User: On its target, a DNA repair protein from Burkholderiaceae, this 74-residue minibinder covers a surface formed mainly by a beta strand and the face of a neighbouring helix.

Target sequence: MNVMTIGGFKAVLSFDPEAEKFRGKFVGLTGEVSFEAADVPALQRAGELALHAFLADCQRRGVAPAWEFTGELTVVIPPRIHEAAAIAAAATGVSLDQWVTEVLQDAAEAAIGPMTR

Starting binder: GLRYRVTTERFPDGETVIEIVDDRGDRMAAAWPEEPDAVTVTIADDGRATIEAEYLDDDGEVTLRVTVTLAPPR

The two are predicted to dock like this:
């Protein structure tokens, strides 16, 4: 799975082997915007068309196209995982919040790679 | 079901605008700088509109497909 930047926005890419098509879906937008094409150059074009249509609607309605991520997150996890995280944080001398933040950062960077360029 | 008016306006430069207006007068619109070969509009019970645009090759096969789901104003 890969990430493509189109018009300053990120889209997550996948290949559907059954349909033999590449698919893209924007992330962080206030609406659902997806696109597909038979090859990567066509996929870039499809993403540009999809984004254009969405941004035009946002501009027409005077609404922000991008989602605002506040940094607040609430999760429910198995009690054993909760205990293990608390022990790990204590063992390394950081708060649970800090420990969770570092784990999330490492995992996200491993998953989405150099999308920050 | 839900009652909507869907209009399509095509301009000489190839721009195509699809506008969806519900019974309350709320508007949603999508615009493309190049006219799609086919457009499908699906409107859900909650008023969200899904606009699917397709571009075809000379053999009639879809070369790219674009899907945008628009929310009505609140």
């Amino acid at each position: 799975m890969n990430v493509m930047t189109i018009g300053g926005f990120k889209a997550v890419l996948s290949f559907d082997p059954e349909a033999e098509k590449f698919r893209g879906k924007f992330v962080g937008l206030t609406g659902e915007v997806s696109f597909e094409a038979a090859d990567v150059p066509a996929l870039q074009r499809a993403g540009e068309l999809a984004l254009h249509a969405f941004l035009a609607d946002c501009q027409r309605r005077g609404v922000a196209p991008a989602w605002e991520f506040t940094g607040e997150l609430t999760v429910v996890i198995p009690p054993r995982i909760h205990e293990a995280a608390a022990i790990a944080a204590a063992a390394t001398g950081v708060s649970l919040d800090q420990w969770v933040t570092e784990v999330l950062q490492d995992a996200a960077e491993a998953a989405i790679g150099p999308m920050t360029r | 079901g839900l009652r909507y008016r869907v209009t399509t306006e095509r301009f000489p430069d190839g721009e195509t605008v699809i506008e969806i207006v519900d019974d309350r007068g709320d508007r949603m619109a999508a615009a493309w700088p190049e006219e799609p070969d086919a457009v499908t509009v699906t409107i859900a019970d909650d008023g969200r509109a899904t606009i699917e645009a397709e571009y075809l090759d000379d053999d009639g096969e879809v070369t790219l497909r674009v899907t945008v789901t628009l929310a009505p104003p609140r």

How do the two fit together?

Advisor: The structures and outcomes here are computed by a structural model, so they are plausible but untested by measurement. The binder's sixth strand pairs with the target's strand, with backbone hydrogen bonds from binder R65, T67 and T69 to target E36, S34 and E32. The alternating binder residues, L64, V66, V68 and L70, lie against the target's helix. The binder's third strand and the following loop also cover that helix, and binder E19 and E34 form salt bridges with target R60 and R45.

User: With the starting binder as the current lead, what does R65F do in the sixth strand?

Advisor: Predicted affinity stays about the same. Arginine forms a salt bridge with target E36, which phenylalanine cannot, but the ring still rests against E36 and the backbone hydrogen bond survives. This suggests that the charge pairing is dispensable. The mutation is not carried forward.

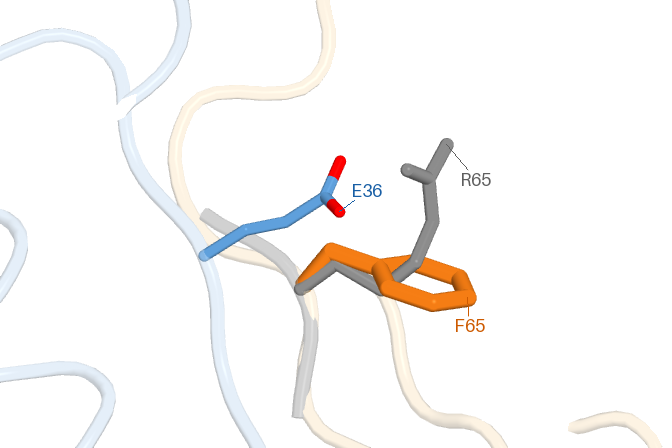
R65F beside target E36, with the old side chain in gray, the new one in orange and the target's residues in blue. Here and below, any dashes link polar atoms that lie close in one sampled model; the text follows the consensus of the predictions, so the two can differ.

User: What about L70M, at the end of that strand?

Advisor: It comes out level in the prediction. Leucine lies against target D57, and methionine, a more flexible hydrophobic side chain of similar size, does likewise. The current lead keeps L70.

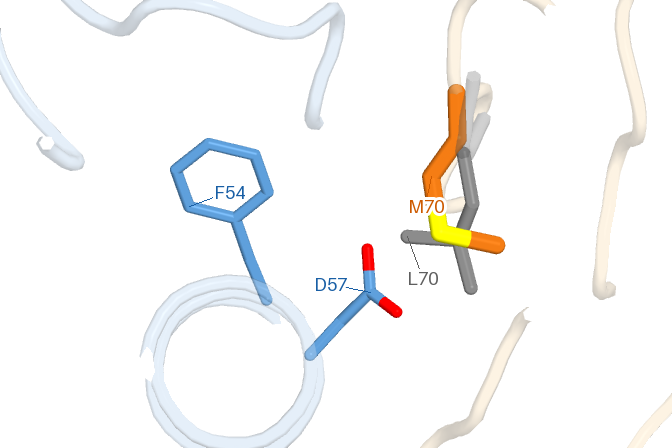
L70M with target F54 and D57.

User: How does M28P fare in the third strand?

Advisor: It comes out behind in the prediction and is dropped. Methionine only grazes target D57, yet with proline the model cannot place the binder reliably. Proline lacks a backbone amide hydrogen and restricts the chain's angles, so the likely cause is a disturbed strand, right beside the hydrogen bond from binder A29 to target D57.

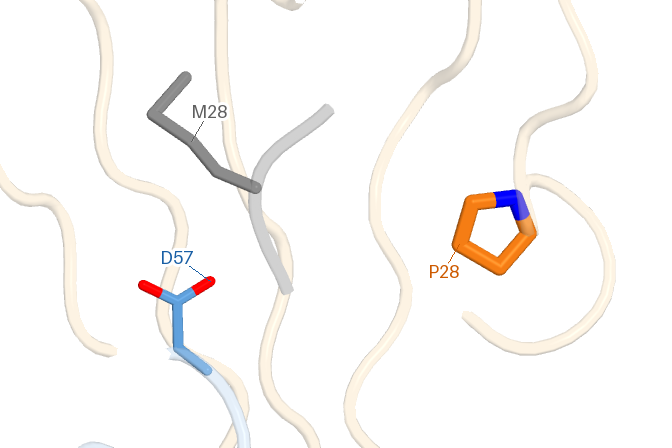
The M28P variant laid onto the earlier design's pose, with target D57.

User: And L70F, back in the sixth strand?

Advisor: By the score, it is about equal to the current lead. Phenylalanine retains leucine's contact with target D57 and also reaches target F54, while the salt bridge between binder E34 and target R45 disappears. The gain and loss may offset each other. There seems to be room for a ring here, but leucine stays.

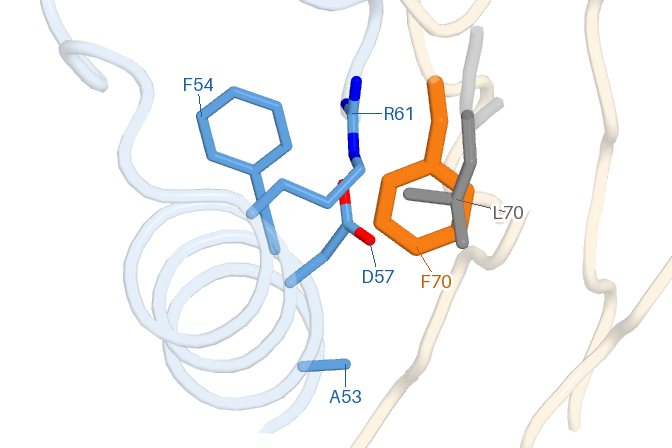
L70F among target A53, F54, D57 and R61.

User: What happens with V68F in the same strand?

Advisor: Predicted affinity falls. Valine sits against target V33, A50 and F54, a hydrophobic patch where strand meets helix, whereas the phenylalanine variant has no dependable bound arrangement. A large ring probably cannot fit there while the strands stay paired. V68 is retained.

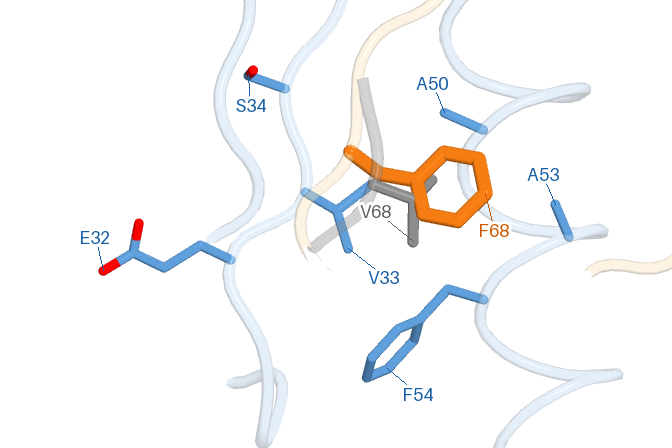
V68F with target E32, V33, S34, A50, A53 and F54.

User: Does T67L, next door, change anything?

Advisor: The prediction is essentially unchanged, so threonine remains. Both residues make the same backbone hydrogen bond with target S34. Because that bond uses main-chain atoms, it plausibly survives an exchange of a polar side chain for a hydrophobic one as long as the strand holds its shape.

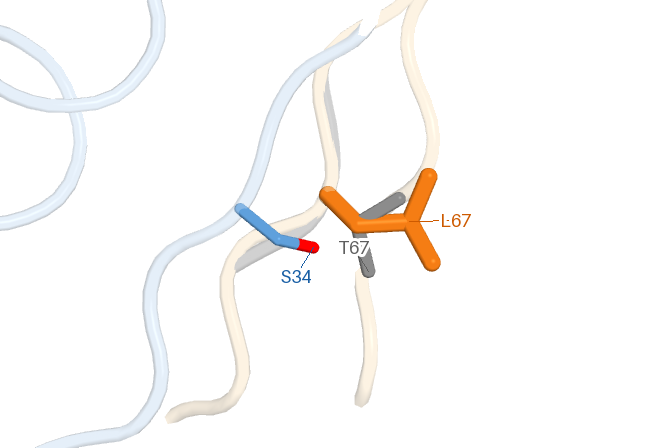
T67L beside target S34.

User: What is the outcome of A29T in the third strand?

Advisor: Predicted affinity rises, and this variant becomes the current lead. Like alanine, threonine hydrogen-bonds through its backbone to target D57 and leans on target R60, so these contacts do not explain the gain. One possibility is that threonine, which branches at its beta carbon and favors strands more than alanine does, steadies this segment.

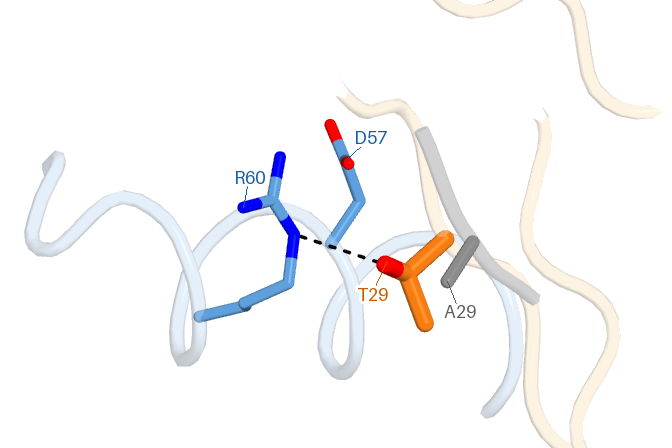
A29T with target D57 and R60.

User: On that background, what does R65N do in the sixth strand?

Advisor: It is inferior by the score, and arginine stays. Arginine meets target E36 through backbone pairing, packing and a salt bridge; with asparagine, the binder's placement becomes uncertain. Lost charge alone is an unlikely cause, since phenylalanine is tolerated in the earlier trial. Asparagine is short and a poor strand former, so it may support both packing and pairing less well.

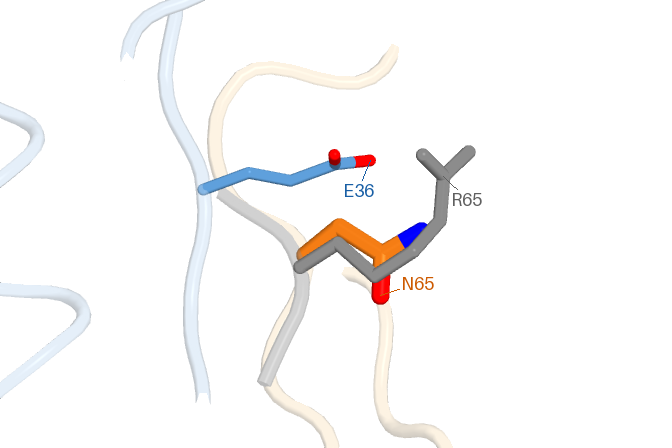
R65N next to target E36.

User: How about W32F in the third strand?

Advisor: This one comes out ahead in the prediction. In the current lead, tryptophan touches target L49 and A53. Phenylalanine keeps only the A53 contact, and a backbone hydrogen bond between binder A31 and target A53 also goes. Those losses do not account for an improvement, though the smaller ring may sit more comfortably against the helix. The current lead now carries A29T/W32F.

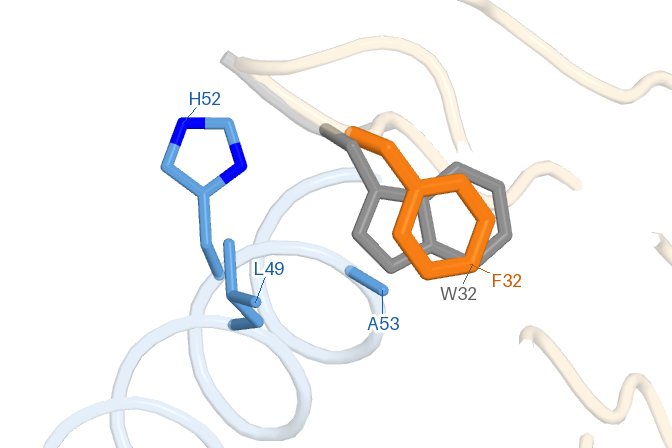
W32F with target L49, H52 and A53.

User: What does the trial of T69H, in the sixth strand, show?

Advisor: The variant comes out behind in the prediction. Histidine preserves threonine's backbone hydrogen bond with target E32 and adds packing against that residue, so the contacts offer no clear reason. Giving up threonine's preference for strands may cost more than the new contact supplies. T69 is kept.

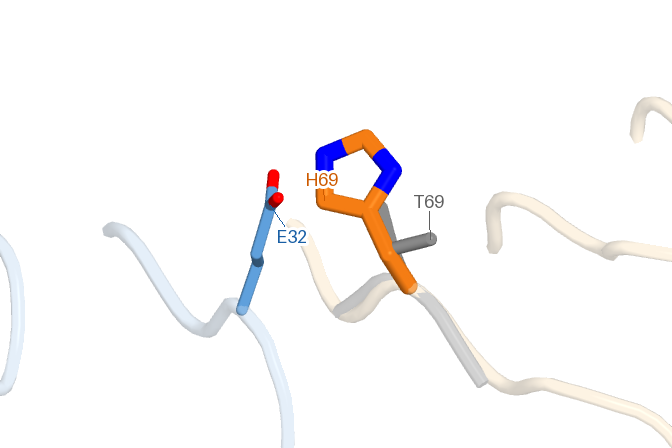
T69H beside target E32.

User: And V68Y, one position back?

Advisor: Predicted affinity falls sharply. Valine's fit against target V33, A50 and F54 gives way to a complex the model cannot settle with confidence. Together with V68F, this points to a space too tight for an aromatic ring, and tyrosine may pay a further price for bringing a hydroxyl into hydrophobic surroundings. Valine stays.

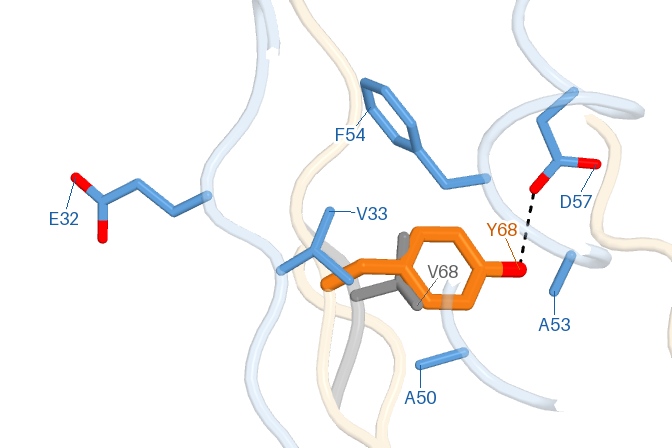
V68Y among target E32, V33, A50, A53, F54 and D57.

User: What about A71P, in the loop after the sixth strand?

Advisor: It is far superior by the score, making A29T/W32F/A71P the current lead. Alanine hardly reaches target R61, whereas the backbones of binder P71 and its neighbour P72 now both accept hydrogen bonds from it. Binder T69 also gains packing against target E32, while binder L64 loses contact with target A42.

Proline probably holds the loop in a shape that presents its carbonyl oxygens to the arginine. The contrast with M28P suggests that the same rigidity can organize a loop but disrupt a strand.

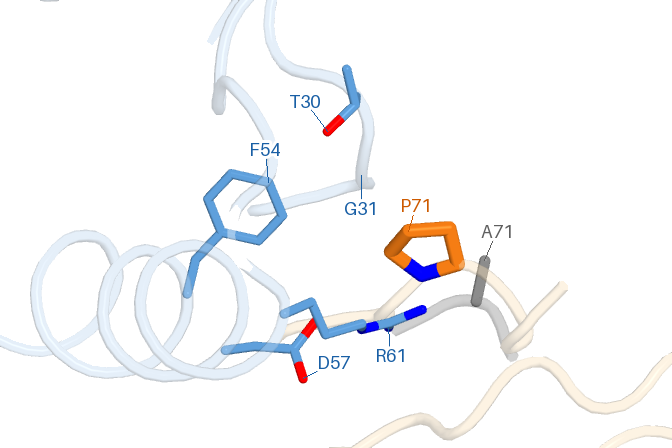
A71P with target T30, G31, F54, D57 and R61.

User: How does V62I do, in the loop before the sixth strand?

Advisor: Predicted affinity holds roughly steady. Either residue makes a backbone hydrogen bond to target K21, and isoleucine's extra carbon finds no new contact. The current lead keeps valine.

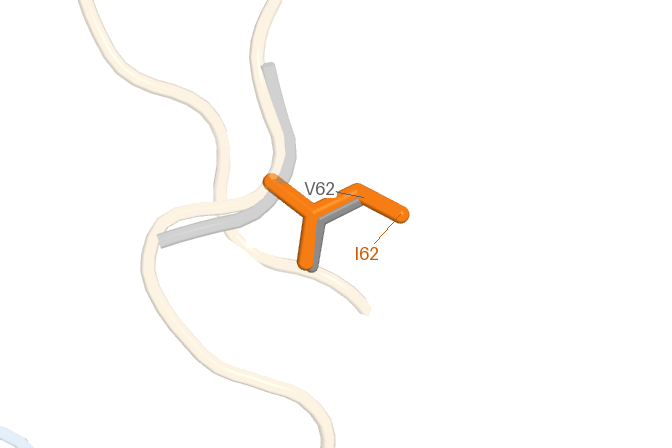
V62I, with no target residue close enough to be drawn.

User: What does F32I do in the third strand?

Advisor: By the score it is inferior, so F32 stays. Phenylalanine rests on target A53, which isoleucine merely brushes. Elsewhere, binder L64 trades its contact with target R45 for one with A42, and binder T69 loses its packing against target E32. Alanine's small side chain leaves a shallow spot on a helix, and a phenyl ring may cover this one better than either the shorter isoleucine or the bulkier tryptophan.

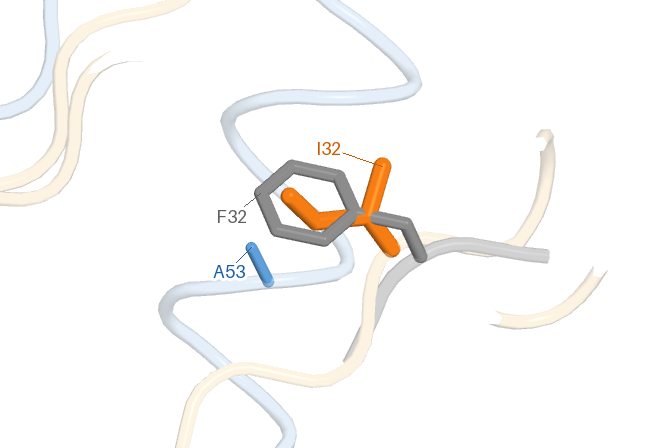
F32I beside target A53.

User: And P72A, in the loop near the binder's C terminus?

Advisor: The two designs are about even in the prediction, and P72 is retained. Alanine makes the same backbone hydrogen bond to target R61 as proline. With binder P71 in place, the loop apparently has little need of another proline ring.

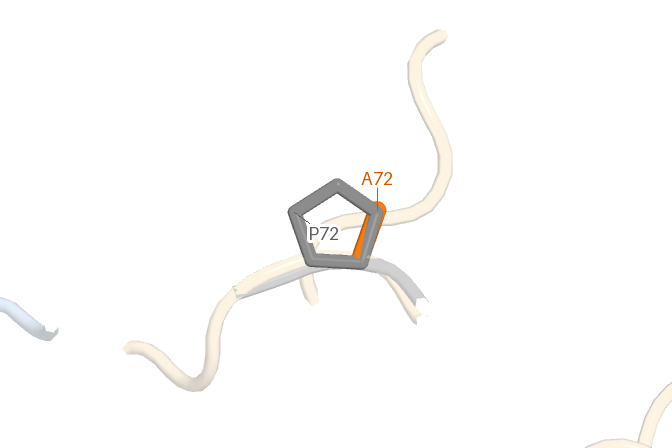
P72A, with no target residue near enough to be shown.

User: What is the result of A30Q in the third strand?

Advisor: It comes out far behind in the prediction and is set aside. Alanine makes only glancing contact with target A53, but the glutamine variant has no trustworthy docked position. A longer, polar side chain may crowd the space between the binder's sheet and the target's helix. A residue that contributes little contact may still need to be small.

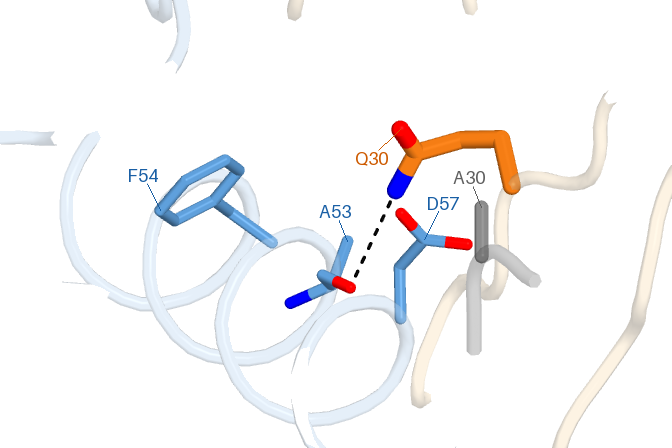
A30Q with target A53, F54 and D57.

User: How does R65H compare, in the sixth strand?

Advisor: Predicted affinity is little changed, so arginine remains. Histidine keeps the backbone hydrogen bond and packing with target E36, without the salt bridge. Binder L64 regains target A42, while binder V62 loses its hydrogen bond to target K21, and binder V66 and T69 lose packing against target L49 and E32, respectively. Across the variants at this position, a long side chain or a ring appears sufficient, whereas asparagine does not.

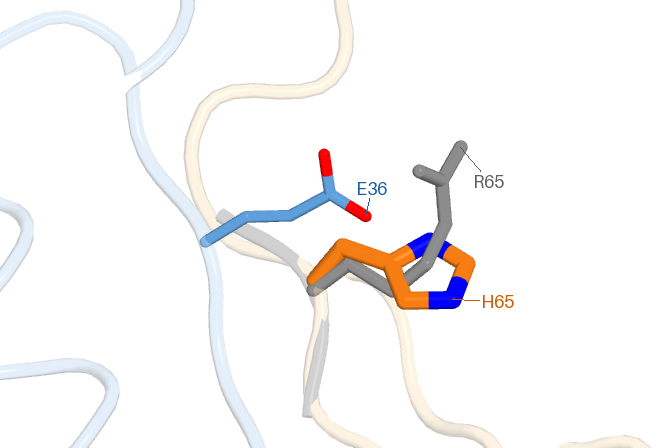
R65H beside target E36.

User: Which design is best overall?

Advisor: The binder carrying A29T/W32F/A71P, which comes out far ahead of the start in the prediction and has a confidently modelled interface.

Its sequence: GLRYRVTTERFPDGETVIEIVDDRGDRMTAAFPEEPDAVTVTIADDGRATIEAEYLDDDGEVTLRVTVTLPPPR

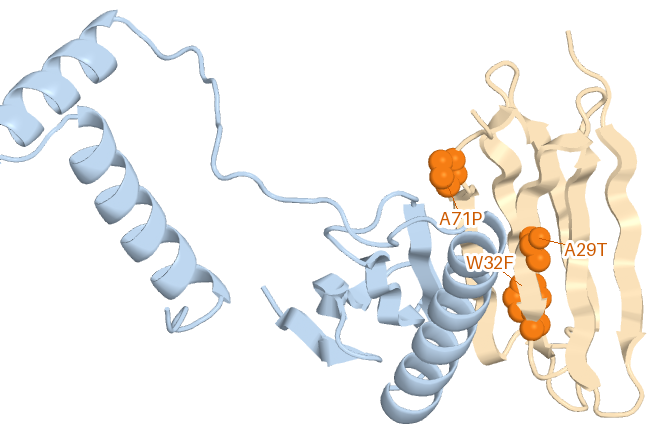
The whole final complex, with the target in pale blue, the binder in pale orange and the side chains changed by A29T/W32F/A71P as orange spheres.

User: So what does this target want from a binder?

Advisor: The predictions favor a strand that pairs with target E32, S34 and E36 while laying hydrophobic side chains along the helix. Binder positions 65, 67 and 69 carry the pairing: arginine, phenylalanine or histidine serves at 65, threonine or leucine at 67, and threonine is preferred to histidine at 69. Binder L64, V66 and V68 supply the hydrophobic face, with compact valine at 68 against target V33, A50 and F54. Binder position 70 accepts leucine, methionine or phenylalanine.

In the binder's third strand, they favor threonine at 29 by target D57 and R60, small alanine at 30, and phenylalanine at 32 over target A53. Proline at binder position 71 is favored for backbone bonding to target R61, while 62 and 72 tolerate the substitutions tried. The salt bridges from binder E19 and E34 to target R60 and R45 persist, though no trial isolates their value.

The binder changes that the predictions argue against are proline at 28, asparagine at 65, isoleucine at 32, phenylalanine at 68 and, most strongly, tyrosine at 68 and glutamine at 30, where space appears tight.